# Nanobody mutations against a CheX-like protein

The target is a chemotaxis phosphatase CheX-like domain-containing protein from Lachnospiraceae.

Target sequence: MEDIRDILRIPGREVMAVTKILAGVDLEKIDSKQCRDSDIITVMIHTRGFFLANIRCEMNHDMYRQILSGMYGGGMPPEEERALYINEYMNVVCGRIVSKINTLTDSVSKLSVPEYFGENDPDYGRDEQAYHIMLVYRNGQGFVRFIIQFEFQQNGGDDV

Starting nanobody, numbered sequentially along the chain: QLQLQESGPGLVKPSETLSLTCTVSGGSVSDPDYFWSWIRQPPGKGLEWIGHIFDGRIEIYNPSLENRVTISVDTSKNQFSLKLSSVTAADTAVYYCARIPVGGIFSNDFDYRGQGTLVTVSS

Backbone model:
Amino acid sequence: MEDIRDILRIPGREVMAVTKILAGVDLEKIDSKQCRDSDIITVMIHTRGFFLANIRCEMNHDMYRQILSGMYGGGMPPEEERALYINEYMNVVCGRIVSKINTLTDSVSKLSVPEYFGENDPDYGRDEQAYHIMLVYRNGQGFVRFIIQFEFQQNGGDDV
Amino acid sequence: QLQLQESGPGLVKPSETLSLTCTVSGGSVSDPDYFWSWIRQPPGKGLEWIGHIFDGRIEIYNPSLENRVTISVDTSKNQFSLKLSSVTAADTAVYYCARIPVGGIFSNDFDYRGQGTLVTVSS
């Protein structure tokens, strides 16, 4: 019981913490209705193991610029490198989420590599029967949204 | 001792936003042991969960509704609310607010439910 409360709090805490540490951006939690869906940059990642999840990160261009500029140390990285920065951001956020869940639950879950879609809107990986945690944040005109479809898998591997 | 009371308009026009409030008495919407939930029952159908809010900030939604639904908390009034946008006749239902202990969240096992309020979507 206590574990599920602490597990559910981890994603939001890590999103705020990593965004501050990597990019110097202070995120403010907003409700899901307050953000607008236009010109969205999408990156996705999934997990396997105890914490079985599909994680989708969406950001508008303002937040995209804030994150890239912060990670790059000011200005913008060359266009051909920008996906690498966004993938690294996603990897660190989701890596810390999975690491903290593993520690809290004494379990094993592994993270895939991030898949950057840019402005494409993929219909990839959605499970309509899974629970969706929706986390939305802003700074100024920038917003970022995390959609986490997840379940807990007690017998998801071959244990001998 | 815990009581949940739904309030809001019983009639909503198509394409508008359905807005309901649940007032909690005998407990606190800030209690970290519970999820605060909205459920509905369309005429002649079973219960359909809409979503939950936890810790005043963690929103969990039924994927079929997530694009149209927002659940929020007002701790100063000990209330939580539902907004469902772009309604159609299919959204006509009895709407209930409920409390779910965190241990029952994945089976939607509420321990308290309000009496329900009928919302009709009609021109």

All structures and binding outcomes here come from computation, and none has been measured.

1. Phe35→Val + Phe106→Thr removes two binder rings. Phe35 in CDR1 rests on target Leu8, and Phe106 in CDR3 sits against target Ile4, Tyr131 and Phe152. The variant ranks worse than the start, which remains the working design. It has no reliable modelled placement, but the smaller side chains probably cover this hydrophobic surface poorly.

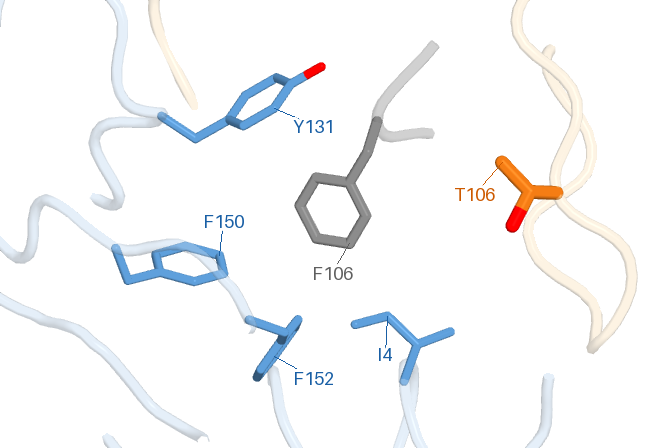
Phe106→Thr overlaid on the earlier pose, with the old side chain gray, the new one orange, and target Ile4, Tyr131, Phe150 and Phe152 blue. In every panel, a dashed line is a polar contact in that particular model; only those that persist from model to model count as bonds in the text.

2. Pro32→Ile + Val102→Ala changes a CDR1 proline that grazes target Arg5 and Arg9, and a CDR3 valine lying against target Ile4 and Arg5. The predicted effect is negative. The new contacts are uncertain, though alanine may be too short to reach the target helix.

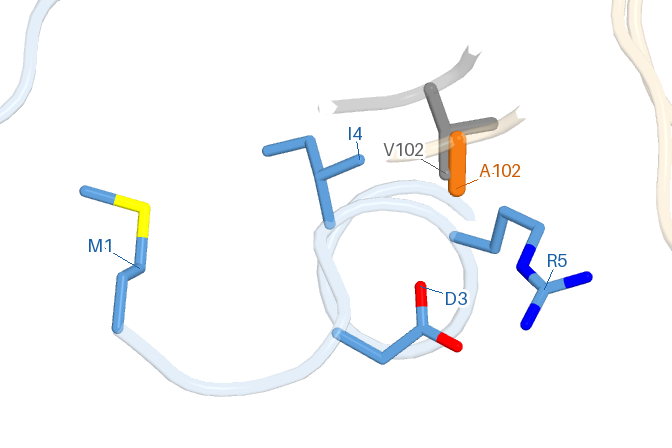
Val102→Ala beside target Met1, Asp3, Ile4 and Arg5.

3. Phe35→Leu + Asp55→Glu alters the ring on target Leu8 and the CDR2 salt bridge to target Arg9. The modelled interface improves, making this the working design. Leu35 only brushes Leu8, Glu55 keeps the bridge, and binder Arg57 gains contact with target Lys29. Glutamate's extra reach may suit the charge pair, although neither mutation is tested alone.

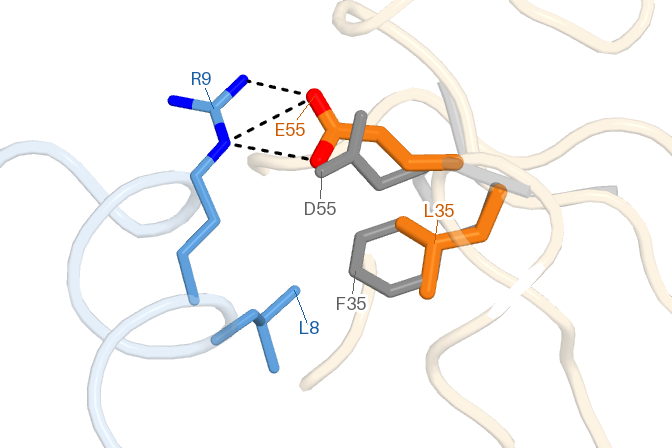
Asp55→Glu and Phe35→Leu with target Leu8 and Arg9.

4. Ile60→Leu + Phe106→Tyr changes two neighbours of target Tyr131, in CDR2 and CDR3 respectively. Phe106 also meets target Met1, Ile4, Phe150 and Phe152. The variant ranks far worse and cannot be placed with confidence. Shifted branching or an added hydroxyl could disturb a closely fitted nonpolar patch.

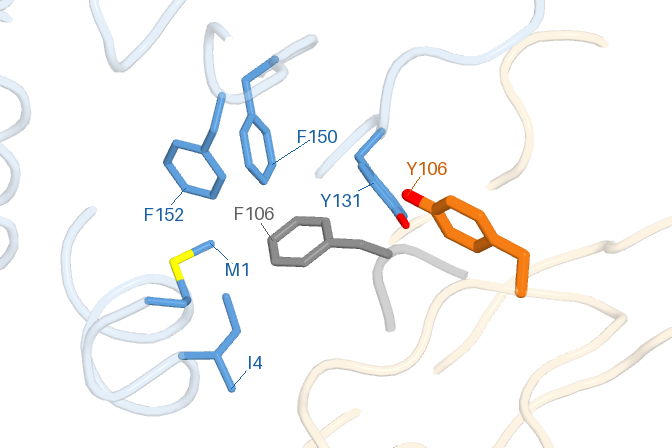
Phe106→Tyr overlaid on the earlier pose, among target Ile4, Tyr131, Phe150 and Phe152.

5. Pro32→Tyr + Ile60→His + Gly103→Leu replaces the isoleucine on target Tyr131 and two marginal contacts: Pro32 near target Arg5 and Arg9, and CDR3's Gly103 near target Ile4. The modelled interaction gets much weaker, with no dependable pose. Polar histidine may suit the isoleucine's site poorly, but any of the three could be responsible.

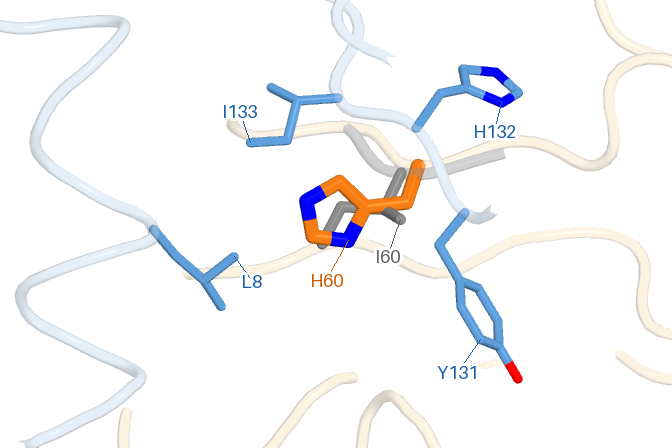
Ile60→His near target Leu8, Tyr131, His132 and Ile133.

6. Arg57→Glu + Ile58→Val + Ile105→Met spans two loops. In CDR2, Arg57 touches target Lys29 and lies near target Arg13, while Ile58 leans on target Arg9. In CDR3, Ile105 makes a backbone hydrogen bond to target Tyr131. The predicted effect is positive, and all three are kept. Glu57 retains the contact and backbone hydrogen bond with Lys29, probably while relieving repulsion between positive charges. Val58 only skims target Leu8, Ile133 and Leu135. Met105 keeps its hydrogen bond and adds packing against Leu8 and Tyr131, plausibly through its longer, flexible chain.

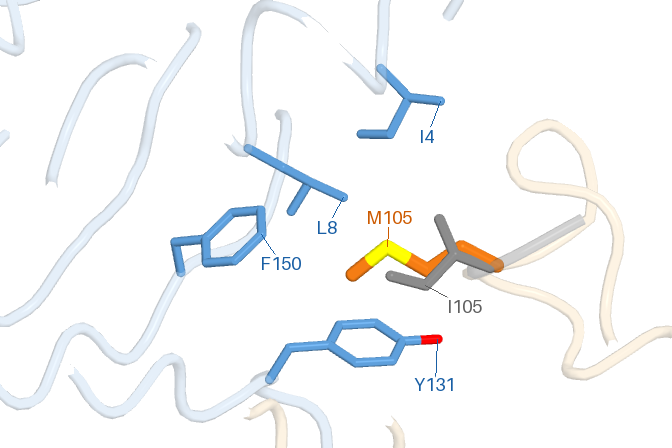
Ile105→Met with target Ile4, Leu8, Tyr131 and Phe150.

7. Asp33→Asn + Glu59→Gly + Phe106→Trp involves two salt bridges, from CDR1's Asp33 to target Arg5 and from CDR2's Glu59 to target Lys29, plus the ring in the target's aromatic patch. The modelled interface deteriorates sharply. No trustworthy pose emerges, but losing both charge pairs is a likely cost.

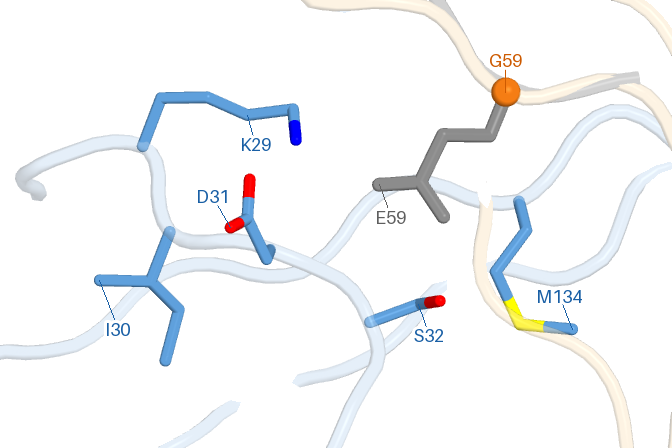
Glu59→Gly overlaid on the earlier pose, near target Lys29, Ser32 and Met134.

8. Pro32→Gly + Gly103→Leu revisits the proline's light contact with target Arg5 and Arg9, and the glycine's with target Ile4. The modelled interaction gets stronger, and both join the working design. Gly32's backbone hydrogen-bonds to Arg5, and Leu103 reaches target Glu2. These gains may outweigh losing binder Val102's contact with Ile4 and binder Phe106's backbone bond to target Tyr131. Leu103 also appeared in step 5, so its partners there now look more suspect.

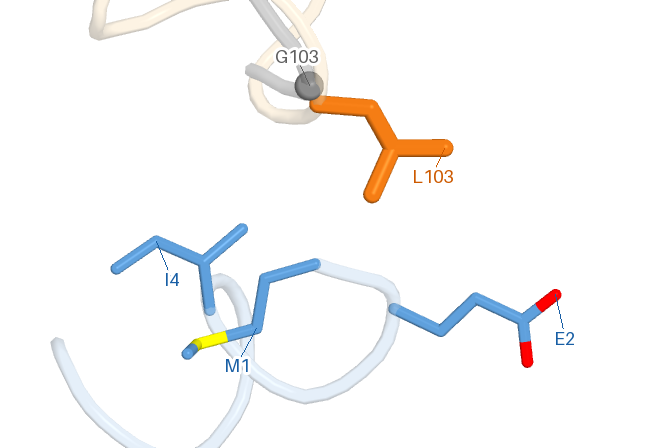
Gly103→Leu beside target Met1, Glu2 and Ile4.

9. Phe54→Gln + Ile60→Leu changes a CDR2 ring lying across target Arg5, Leu8 and Arg9, and the isoleucine now touching target Leu8 and Tyr131. This ranks far worse, and its placement is unresolved. Glutamine probably cannot replace a flat hydrophobic face against leucine and the arginines' carbon chains.

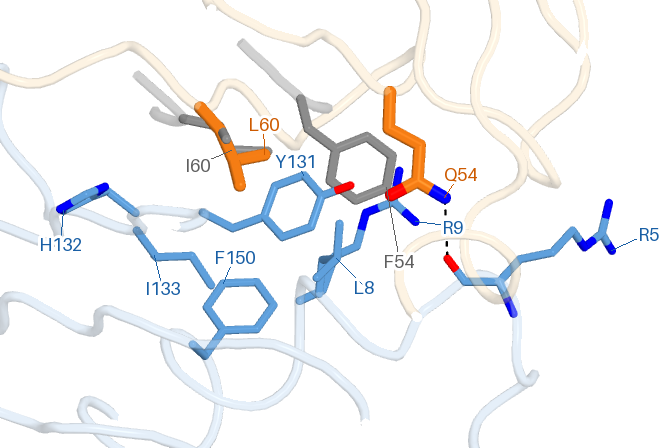
Ile60→Leu and Phe54→Gln with target Arg5, Leu8, Arg9 and Tyr131.

10. Gly32→Ile + Phe106→Tyr affects the backbone bond to target Arg5 and the ring against target Ile4, Tyr131 and Phe152. The predicted effect is strongly negative. Ile32 touches Arg5 without the hydrogen bond, and Tyr106 loses Ile4, while several other contacts shift. Bulk at binder position 32, polarity at 106, or both may be unwelcome.

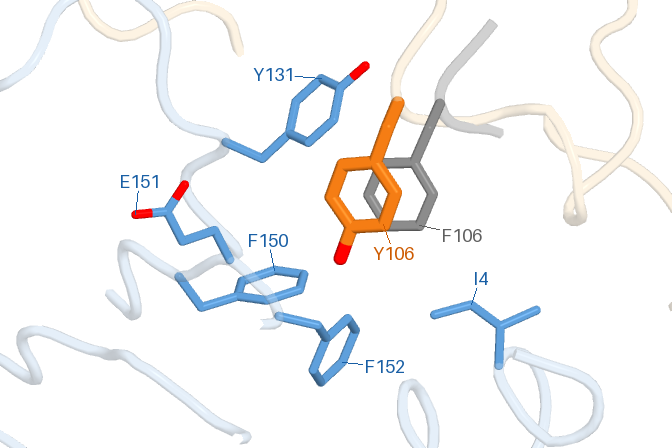
Phe106→Tyr among target Ile4, Tyr131, Phe150 and Phe152.

11. His52→Val + Ile60→Val + Tyr61→Ile lies wholly in CDR2. His52 has no stable target contact, Ile60 meets target Leu8 and Tyr131, and Tyr61 pairs backbones with target His132 while resting on target Met134. The modelled interface deteriorates greatly, leaving no credible pose. Smaller side chains may give the backbone pairing too little support.

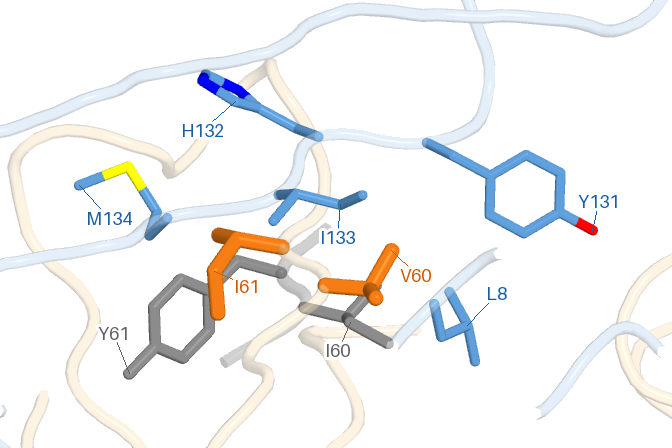
Ile60→Val and Tyr61→Ile near target Leu8, Tyr131, His132 and Met134.

12. Glu57→Ile + Met105→Leu replaces the acid beside target Lys29 and the methionine spanning target Ile4, Leu8 and Tyr131. The variant ranks worse. Ile57 preserves the Lys29 contacts, while Leu105 keeps its backbone bond to Tyr131 but no longer nestles against it. The missing negative charge or leucine's shorter reach could explain the drop.

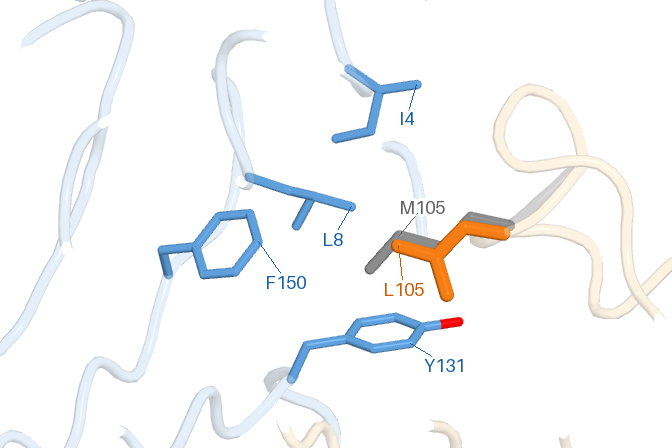
Met105→Leu with target Ile4, Leu8, Tyr131 and Phe150.

13. His52→Asn + Phe106→Trp changes a residue with no lasting target contact and the ring on target Ile4, Tyr131 and Phe152. The modelled interaction becomes much weaker. Trp106 keeps those partners and adds target Phe150, while binder Ile60 and Leu103 lose target Leu8 and Glu2, respectively. The contacts do not readily explain so large a drop.

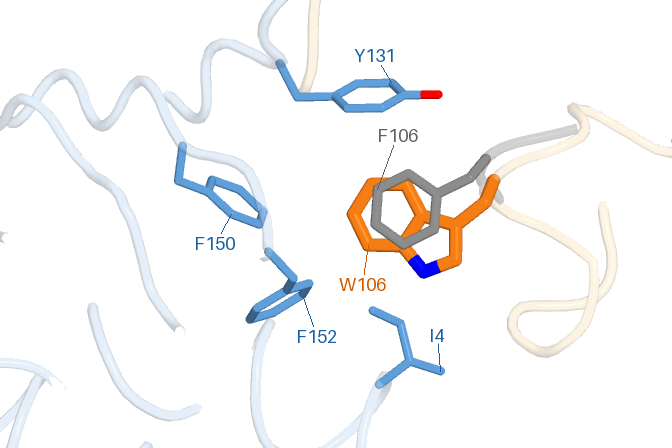
Phe106→Trp among target Ile4, Tyr131, Phe150 and Phe152.

14. Phe54→Gln + Phe106→Glu swaps out the rings on the target's Arg5–Arg9 stretch and its Ile4, Tyr131 and Phe152 patch. The predicted effect is heavily negative. The pose is uncertain, but burying polar or charged groups on these surfaces would probably be costly.

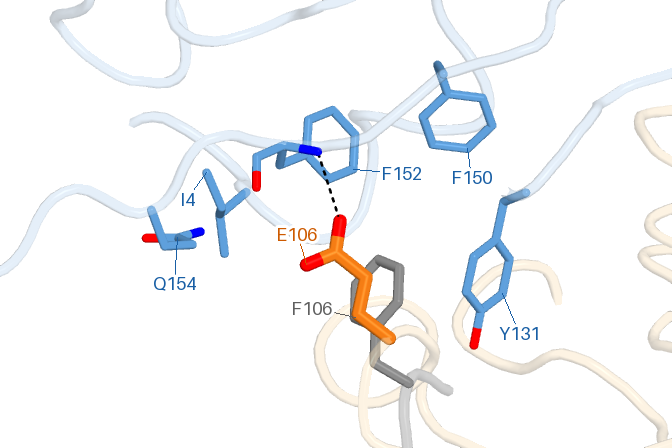
Phe106→Glu near target Ile4, Tyr131, Phe152 and Gln154.

15. Phe54→Tyr + Phe106→Met changes the same helix and patch contacts more conservatively. It ranks far worse than the working design. Tyr54 trades packing against target Arg9 for a hydrogen bond, and both Met106 and binder Met105 lose target Ile4. The new polar contacts seemingly cannot make up for thinner hydrophobic coverage.

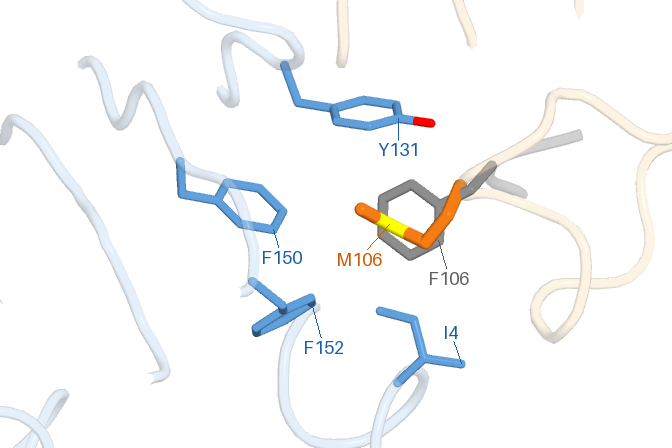
Phe106→Met with target Ile4, Tyr131, Phe150 and Phe152.

16. Phe54→Trp + Phe110→Tyr enlarges the ring on target Arg5, Leu8 and Arg9 and alters a CDR3 residue with no regular target partner. The modelled interface deteriorates markedly. Trp54 retains all three contacts, though binder Ile60 loses Leu8. Crowding is possible, but the contacts leave the cause unclear.

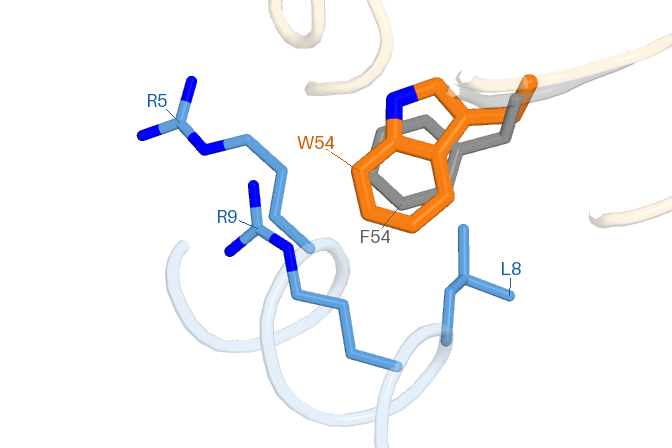
Phe54→Trp beside target Arg5, Leu8 and Arg9.

17. Gly32→Asn + Glu59→Val replaces the glycine bonded to target Arg5 and the acid that bridges to target Lys29 and pairs backbones with target Met134. The modelled interaction gets far weaker. Both new residues make only glancing contacts, so losing the salt bridge and hydrogen bonds is the likely reason.

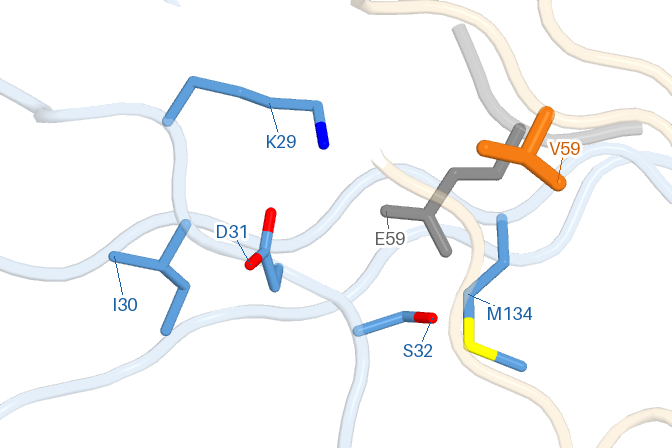
Glu59→Val near target Lys29, Ser32 and Met134.

18. Phe54→Ala + Glu59→Arg removes the ring on target Arg5, Leu8 and Arg9 and reverses the charge facing target Lys29. The variant ranks far worse, with no convincing placement. Alanine probably leaves the helix uncovered, and arginine may repel the lysine.

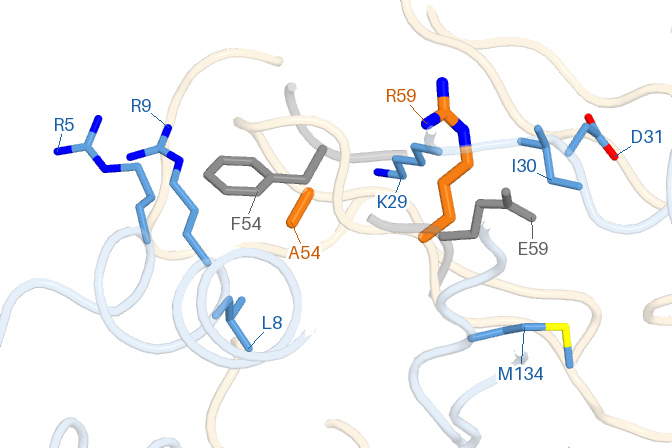
Glu59→Arg and Phe54→Ala with target Arg5, Leu8, Arg9 and Lys29.

The best design overall is the working design from step 8, which ranks far better than the start and has a moderately confident predicted interface. It carries Pro32→Gly + Phe35→Leu + Asp55→Glu + Arg57→Glu + Ile58→Val + Gly103→Leu + Ile105→Met.

Final sequence: QLQLQESGPGLVKPSETLSLTCTVSGGSVSDGDYLWSWIRQPPGKGLEWIGHIFEGEVEIYNPSLENRVTISVDTSKNQFSLKLSSVTAADTAVYYCARIPVLGMFSNDFDYRGQGTLVTVSS

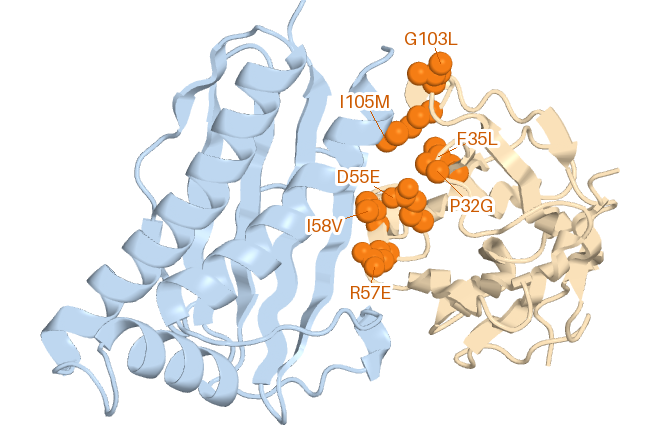
The final complex, with the target pale blue, the binder pale orange and side chains that differ from the start as orange spheres.

Because mutations always came in groups, preferences at single positions are inferences. The predictions favor acidic binder residues facing the target's positive charges: Asp33 at Arg5, Glu55 at Arg9, and Glu57 and Glu59 at Lys29. They also favor keeping the backbones of binder Glu59 and Tyr61 paired with the target strand at Met134 and His132.

On the hydrophobic surface around target Ile4, Leu8, Tyr131 and Phe152, the favored binder has phenylalanine at 54 and 106, isoleucine at 60 and flexible methionine at 105, with glycine at 32 and leucine at 103 nearby. The predictions argue against removing the acids, putting bulk at 32, or replacing Phe54, Ile60 or Phe106: every variant that changed one of those three ranks worse, even with a close chemical relative.